The target was the HTH-type transcriptional repressor AllR from Pseudomonadota.

Target sequence: MADEKNETKVDSTLSKGLAILETLAAATDGKGVTELSRELGYTKSNVFRLLQTLKHLGYVKNREDKSYTATLKTWQVGRHTIENLNLRDVASEEMRYLSRETGETIYLAVRENLSVVYISKIDSIKPIRSWNPIGGSAPVHCVGAGKAILASNYTTLRDAVKGSLTRHTDKTLTRITDLDADMALTLERGYSYDSGEFREGIISVGAAISLPDQETIASVSISLPEVNLGDITKEKLGALVVEAAAKVSAKLQRF

Starting minibinder sequence: MSLEEFKKLFKDQMKIHNKYFSSDDDELLEELLKKIDEFFEEYDDEIDELSDEDLQDAADEAAQ

Here is the predicted structure of the unmutated complex.
Amino acid sequence: MADEKNETKVDSTLSKGLAILETLAAATDGKGVTELSRELGYTKSNVFRLLQTLKHLGYVKNREDKSYTATLKTWQVGRHTIENLNLRDVASEEMRYLSRETGETIYLAVRENLSVVYISKIDSIKPIRSWNPIGGSAPVHCVGAGKAILASNYTTLRDAVKGSLTRHTDKTLTRITDLDADMALTLERGYSYDSGEFREGIISVGAAISLPDQETIASVSISLPEVNLGDITKEKLGALVVEAAAKVSAKLQRF
Amino acid sequence: MSLEEFKKLFKDQMKIHNKYFSSDDDELLEELLKKIDEFFEEYDDEIDELSDEDLQDAADEAAQ
């Protein structure tokens, strides 16, 4: 019997091909068949077959070390989805300010369905690497960037997110009543807080970027290892990110 | 199966792969797709056991 009926499942070949492409596009170094197979849980035969197709279509190429990497075609296909957003340019000054004040990773994100996509970042000056590259994504319910947007749209998004409260760490909010309380607190204080809910030991705070007469779809956030809290408090980080988000929002309204 | 035997088979398979992407004939496309599917299903175990280097060597040689 076929593994799964077409009527009950997504097209698994397309899904796997896109997952391979997305993995390569997000990577700073090339990846081989074995690494992709392990990371994605696909057979090496499927990975190898899909890579030949992606290479023929021009989406991937081999590096000098024979690993695979995404080509410029991936950027070209998506360039208008980001090129038309003034948001990156307008937010850049405020993001640089947050970076100077905290030394931590600063993100600019937009919501896509029940995820956020990171469209700009400034890396921490500290030894700890950023978890979410540009073009990476995270669920809305468990990162500061996502929670800030979710709180601003909670009336319309609550039912959809209720069915999608996937656990990522022991601290992830997986009951809708716990998320309800967190969203109410987020609205009251103006900033979101991720207590290590997506990646253990990594916290974030975020604030929504608002436009008049438009759904809130963007946020600015600060992401850091929990151990870096000490000289600067969660409340200070929250205040900084709220101020930055408000300034970005004000700049966008002038255009 | 030896690596050299796999490389020879894969080179022939890549000719089929390339013909698939250069054809507009629906009957031919269906036939070629079936052959591509059959190859990767047939040699799943062999591909699983080959190293990344061996797989890449096969792909490089097929591209020549």

All structures and binding changes here were computed, not measured, and reflect how a predictive model judged each variant's interface.

## Trial 1: H17M/S22H

The binder was modified through H17M/S22H, and its predicted affinity rose. In the binder's first helix, His17 had rested against target Gln52 and His56. Met17 kept only Gln52, while the new His22 grazed target His56, and binder Phe40 lost a backbone hydrogen bond to target Ser45. Flexible methionine may have fitted better beside Gln52, but neither mutation was tested alone. This variant became the working design.

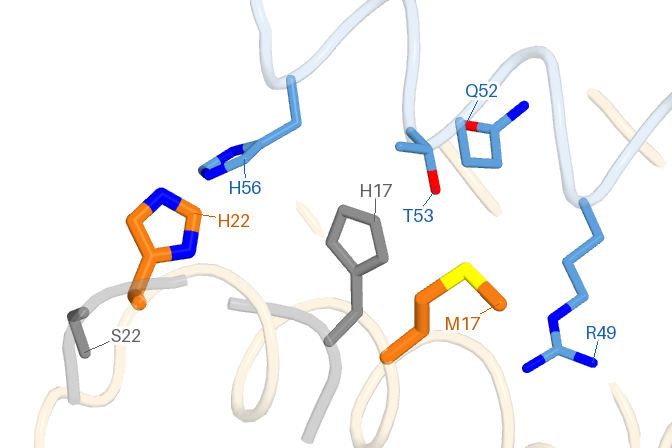
H17M/S22H near target Gln52 and His56, with old side chains gray, new ones orange and target residues blue. Only one of the repeated predictions is pictured each time, with dashes for its possible hydrogen bonds; some don't hold up in repeat predictions, and the text doesn't count them.

## Trial 2: M17S/F21L/L50D/D52V

The sequence containing M17S/F21L/L50D/D52V was predicted to bind far more loosely, and it could not be placed reliably on the target. Binder Asp52 had hydrogen-bonded to the backbone of target Val33 and Thr34 and to the Thr34 side chain, which valine's side chain cannot do. Shrinking binder Met17 and Phe21 probably also weakened packing around target Gln52.

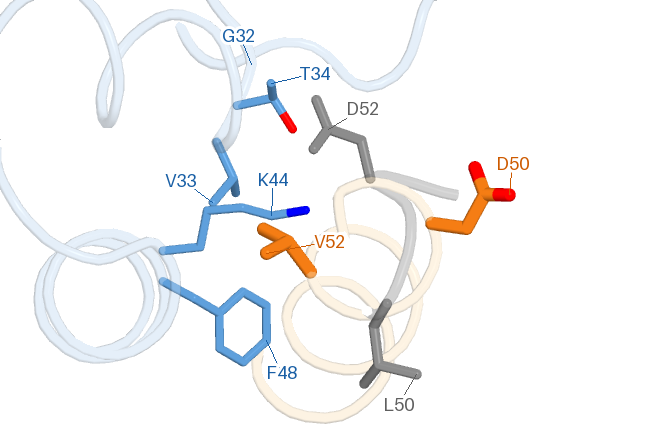
D52V and L50D, overlaid on the earlier pose, near target Val33, Thr34 and Lys44.

## Trial 3: F21N/F40A/L55N/D60Q

Modelled binding for F21N/F40A/L55N/D60Q seemed far weaker than for the working design, with no dependable bound structure. Binder Phe21 had covered target Gln52, Thr53 and His56, while binder Phe40 and Leu55 both met target Phe48. Small or polar replacements likely stripped hydrophobic contact from all three helices. Neutral Gln60 also could not reproduce the salt bridge from binder Asp60 to target Lys66.

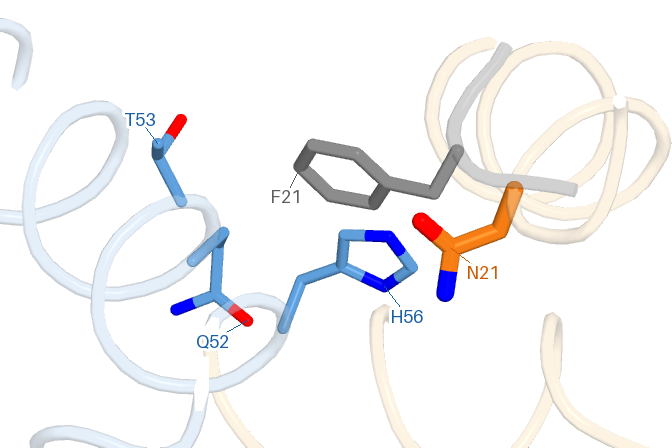
F21N, overlaid on the earlier pose, near target Gln52, Thr53 and His56.

## Trial 4: E27K/E41Q/D48S

The prediction flagged E27K/E41Q/D48S as probably far looser than the working design, and gave no trustworthy complex. In the binder's second helix, Glu27 and Glu41 had made no lasting target contact, and Asp48 had bonded to target Lys44 through backbone atoms that serine shares. The contacts did not explain the loss.

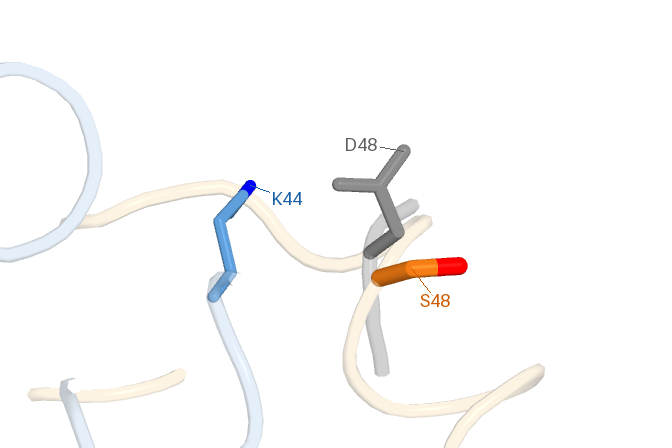
D48S beside target Lys44.

## Trial 5: F10M/F40S/I47R

The computed verdict on F10M/F40S/I47R was greatly reduced binding, without a settled placement. Binder Phe10 and Phe40 had both leaned on target Phe48, and binder Ile47 on target Ser45. Removing the rings plausibly broke up an aromatic cluster, and the new arginine may have been repelled by target Lys44 and Arg49.

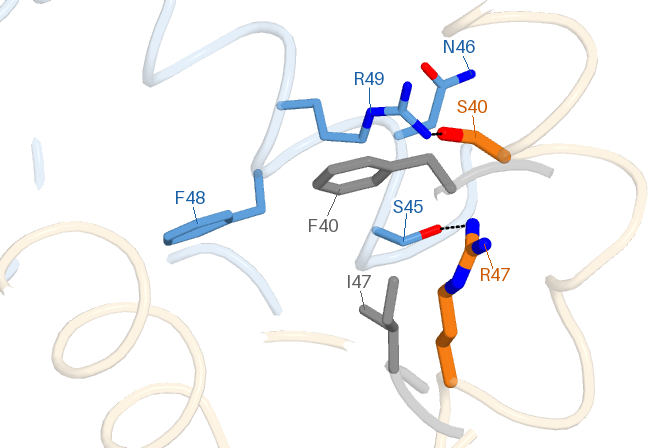
F40S and I47R near target Ser45, Phe48 and Arg49.

## Trial 6: Q13N/I36L/D54E

With Q13N/I36L/D54E, the binder's predicted affinity rose. Binder positions 13 and 54 made no steady contact before or after, and Leu36 only brushed target Arg49, as isoleucine had. Elsewhere, binder Phe40 regained its backbone bond to target Ser45, binder Gln56 settled against target Asn62, and binder Asp60 paired with target Lys55, although binder Met14 left target Gln52. These conservative mutations may have acted indirectly, by adjusting how the helices sat. All three were carried forward.

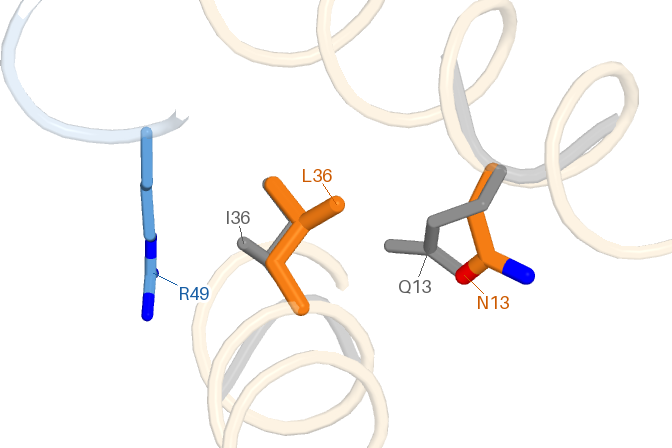
I36L and Q13N, with target Arg49.

## Trial 7: E27K/E30A/D48S

The sequence containing E27K/E30A/D48S bound with about the same predicted tightness and was not kept. Binder positions 27 and 30 stayed off the target, Ser48 preserved the backbone bond to target Lys44, and binder Asp44 gained contact with target Ser45. Tolerance of E27K and D48S cast suspicion on E41Q in trial 4, though the working design had since changed.

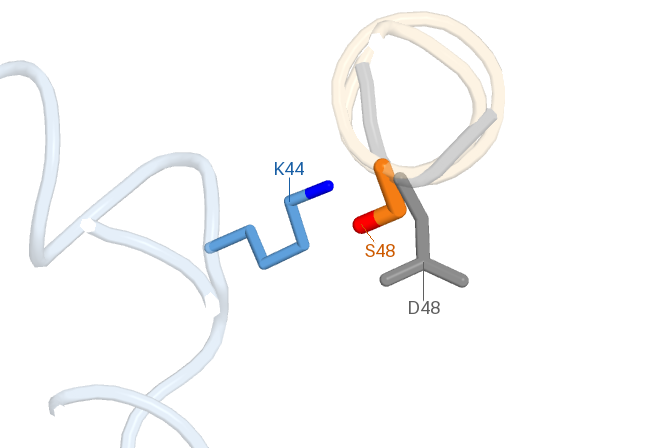
D48S next to target Lys44.

## Trial 8: S2T/D48S

Predicted binding for S2T/D48S seemed level with the working design, which stayed unchanged. Binder position 2, in the opening loop, had no stable target contact with either residue. Binder Ser48 again held target Lys44 through its backbone, suggesting that aspartate's charge was dispensable there.

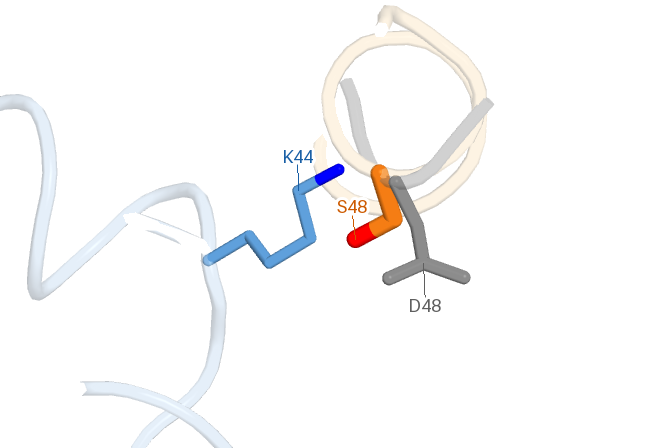
D48S with target Lys44.

## Trial 9: F40L/L50K/L55F

F40L/L50K/L55F was flagged as probably much looser in the model, which found no convincing arrangement. Binder Phe40 had lain across target Ser45, Phe48 and Arg49, and binder Leu55 against target Val33 and Phe48. Both positions stayed hydrophobic, so shape may have mattered. Alternatively, a lysine at binder loop position 50 may have repelled target Lys44, the partner of that position's backbone.

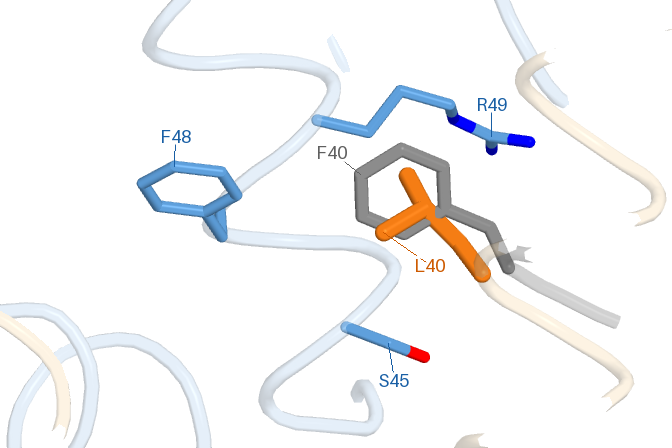
F40L near target Ser45, Phe48 and Arg49.

## Trial 10: N18E/L29R

The verdict on N18E/L29R was reduced predicted binding. Binder Glu18 reached target His56, which Asn18 had not, while position 29 remained out of contact. Binder Met17 and Phe21 left target Gln52 and picked up target His56 and Leu57 respectively, and binder Met14 lost target Phe48. The first helix apparently shifted into a poorer fit, even though binder Phe10 now reached Gln52.

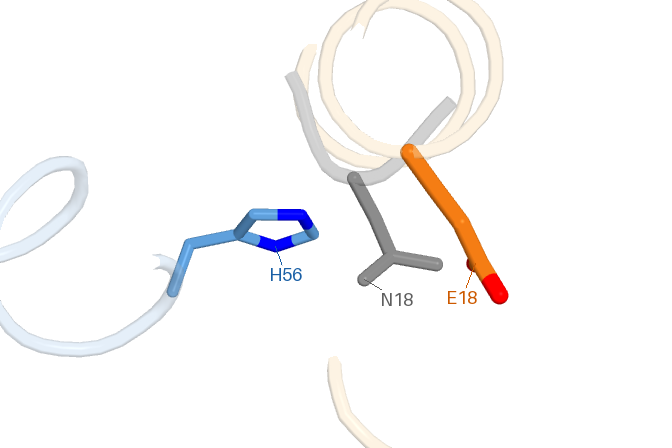
N18E near target His56, with the old binder overlaid on the new pose.

## Trial 11: M17F/F21Y

For M17F/F21Y, predicted affinity fell steeply relative to the working design, leaving the binder's position uncertain. Binder Met17 and Phe21 had shared target Gln52, with Phe21 extending over target Thr53 and His56. An added ring and hydroxyl may have crowded this patch.

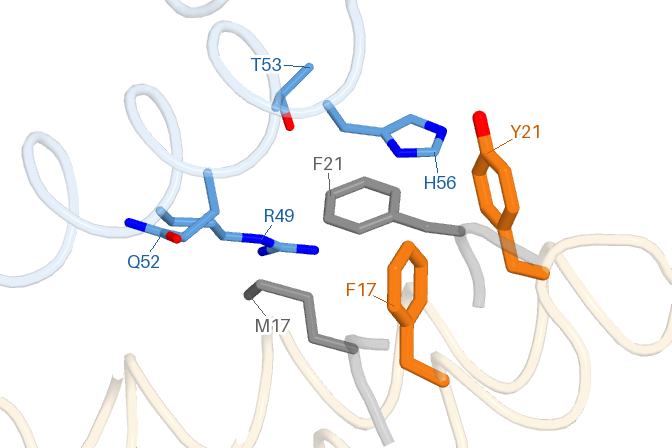
F21Y and M17F, overlaid on the earlier pose, near target Gln52, Thr53 and His56.

## Trial 12: M14F/M17S/D44E

The binder was altered through M14F/M17S/D44E, and its computed affinity dropped sharply, with no reliable complex. Binder Asp44 had touched target Thr43 and hydrogen-bonded to target Ser45, a spacing that longer glutamate might overshoot. The variant also added bulk where binder Met14 met target Phe48 and removed it where binder Met17 met target Gln52, so the cause could not be isolated.

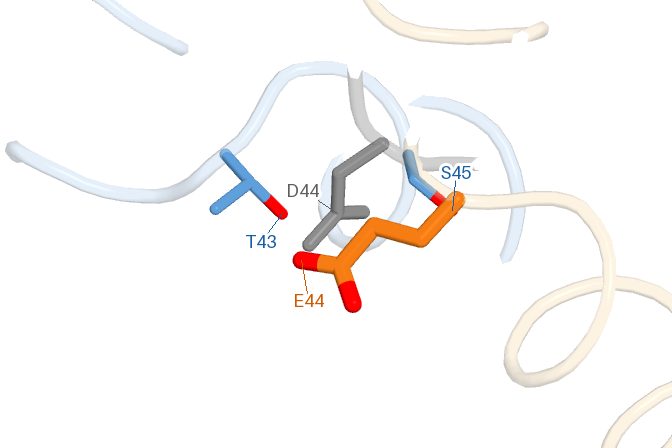
D44E near target Thr43 and Ser45.

## Trial 13: N13V/F21Y

The sequence containing N13V/F21Y was predicted to bind much more loosely. Binder Tyr21 hydrogen-bonded to target Thr53 and kept His56, but gave up phenylalanine's packing against Gln52 and Thr53. Binder position 13 still made no steady contact. In the binder's third helix, Asp57 and Asp60 lost salt bridges to target Lys66 and Lys55 respectively. Together with trial 11, this suggested that a hydroxyl at position 21 was costly, although F21Y was never tested alone.

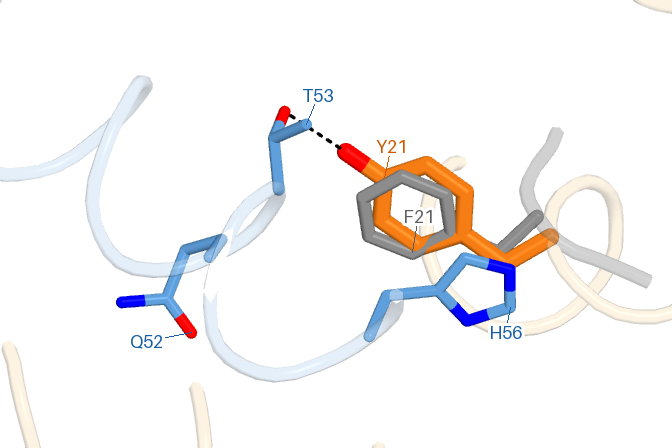
F21Y near target Gln52, Thr53 and His56.

## Trial 14: D26E/L33E/K34R/D48S

Modelled binding for D26E/L33E/K34R/D48S seemed stronger than for the working design, and all four mutations were kept. Binder positions 26 and 34 stayed clear of the target, Glu33 skimmed target Arg49 as leucine had, and Ser48 retained the backbone bond to target Lys44. D48S had brought no gain in earlier combinations. A negative charge near Arg49 may have helped, but the contacts showed no clear cause.

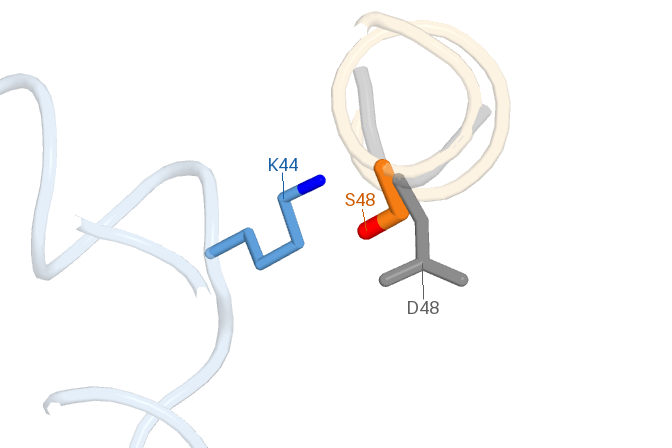
D48S alongside target Lys44.

## Trial 15: L36D/S48E

The prediction flagged L36D/S48E as probably far looser than the working design. Binder Asp36 turned a glancing contact with target Arg49 into a salt bridge, and binder Glu48 added packing and a hydrogen bond to the backbone of target Lys44. However, binder Gln56 lost its packing against target Asn62, and the salt bridges from binder Asp57 to target Lys66 and binder Asp60 to target Lys55 disappeared. Local gains may have come at the expense of the third helix's fit.

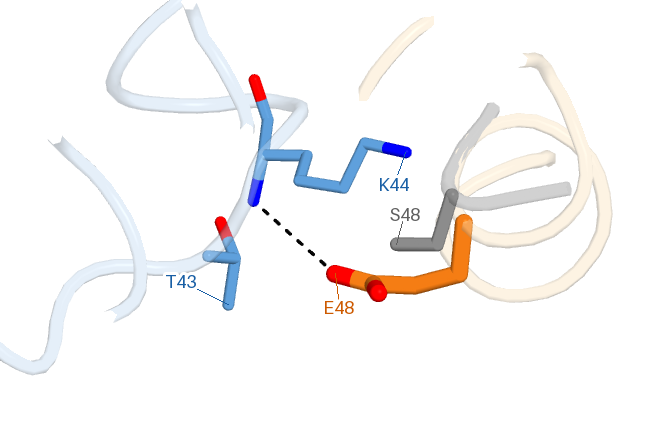
S48E near target Thr43 and Lys44.

## Trial 16: F21S/L50E/D52M

The computed verdict on F21S/L50E/D52M was severely reduced binding, with no credible placement. Methionine could not replace the side-chain hydrogen bonds from binder Asp52 to target Val33 and Thr34, and serine was probably too small to cover target Gln52, Thr53 and His56 as Phe21 had. As in trial 2, an acid at binder position 50 may also have disturbed the loop that held target Lys44.

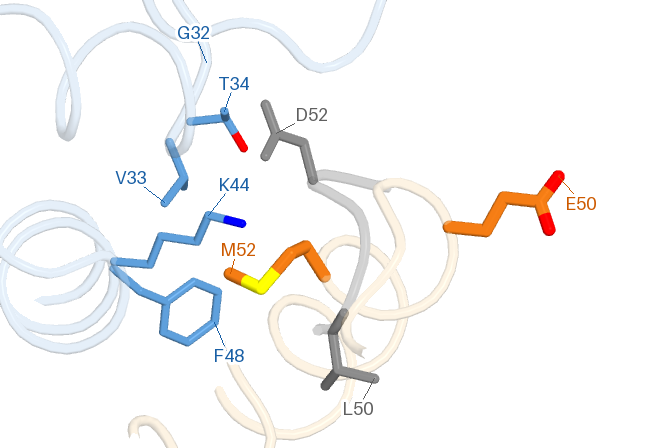
D52M and L50E near target Val33, Thr34 and Lys44.

## Trial 17: D24N/Q56Y

For D24N/Q56Y, predicted affinity rose, and the variant became the working design. Binder Gln56 had hydrogen-bonded to target Asn62 and Tyr68. Tyr56 gave up those bonds but still lay against target Asn62 and Lys66, where a broad ring may have suited the lysine's hydrocarbon stem. Binder Glu53 gained a salt bridge to target Lys66 as binder Asp60 lost its bridges. Binder loop position 24 stayed out of contact, making Q56Y the likelier, though unproven, contributor.

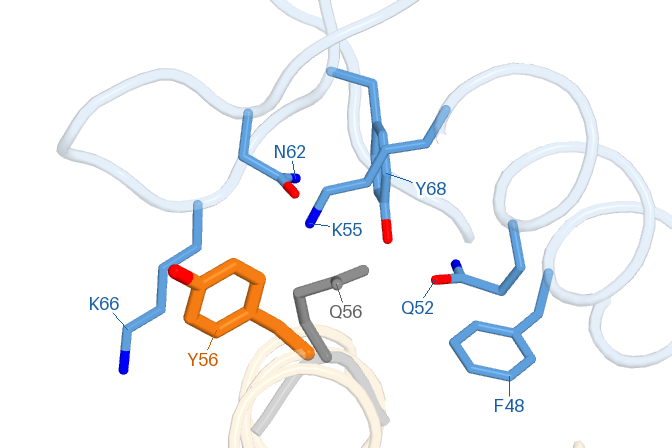
Q56Y near target Lys55, Asn62, Lys66 and Tyr68.

## Trial 18: F40I/D44S/I47A/L55R

With F40I/D44S/I47A/L55R, the binder's predicted affinity fell heavily, and no well-defined complex emerged. Smaller residues replaced binder Phe40, Asp44 and Ile47, which together had covered target Thr43, Ser45, Phe48 and Arg49. Arginine also put a charge where binder Leu55 had met hydrophobic target Val33 and Phe48, probably a poor match.

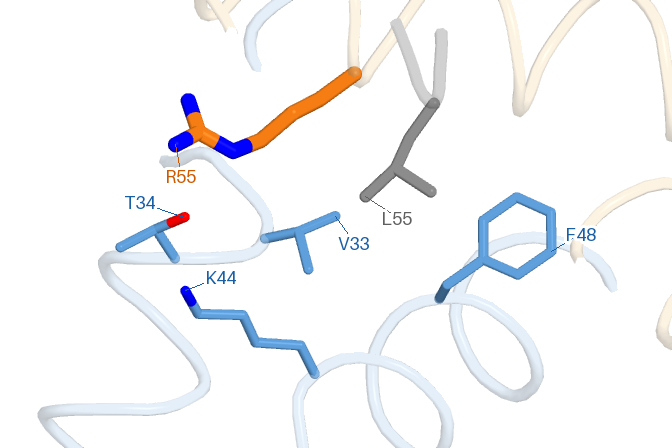
L55R near target Val33, Thr34, Lys44 and Phe48.

## What the predictions favored

The best design came from trial 17 and was predicted to bind far better than the start, with a confidently modelled interface. It carried Q13N/H17M/S22H/D24N/D26E/L33E/K34R/I36L/D48S/D54E/Q56Y.

Final sequence: MSLEEFKKLFKDNMKIMNKYFHSNDEELLEELERKLDEFFEEYDDEISELSDEELYDAADEAAQ

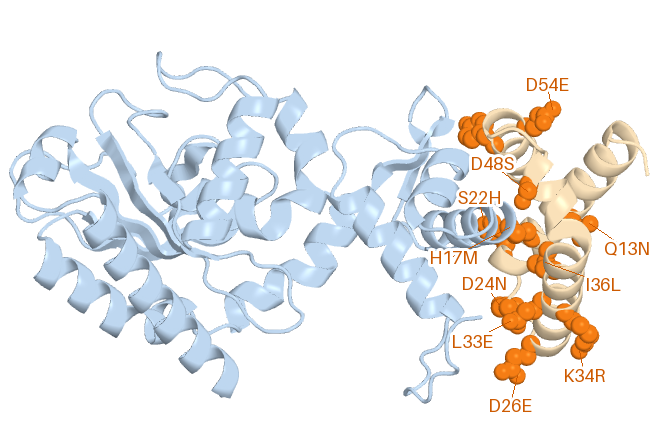
The final complex, with the target pale blue, the binder pale orange and side chains that differ from the start as orange spheres.

The predictions favored a hydrophobic cluster around target Phe48, supplied by binder Phe10, Met14, Phe40, Leu55 and Ala59. Beside it, binder Met17 and Phe21 together covered target Gln52, Thr53 and His56, and binder Ile47 met target Ser45.

Around this center, they favored short acidic side chains: binder Asp52 at target Val33 and Thr34, binder Asp44 at target Thr43 and Ser45, and binder Asp37 at target Arg49. Target Lys66 was met by the binder's aromatic Tyr56 and acidic Glu53 and Asp57. Target Lys44 was held by the binder's backbone at Leu50 and at position 48, where either aspartate or serine served.

Because mutations came in groups, the cautions remained inferences. The predictions argued against replacing binder Phe21, Phe40 or Leu55, even with similar residues, against charging position 50, and against making Asp52 hydrophobic. They also disfavored new polar contacts that came at the cost of established ones elsewhere on the interface.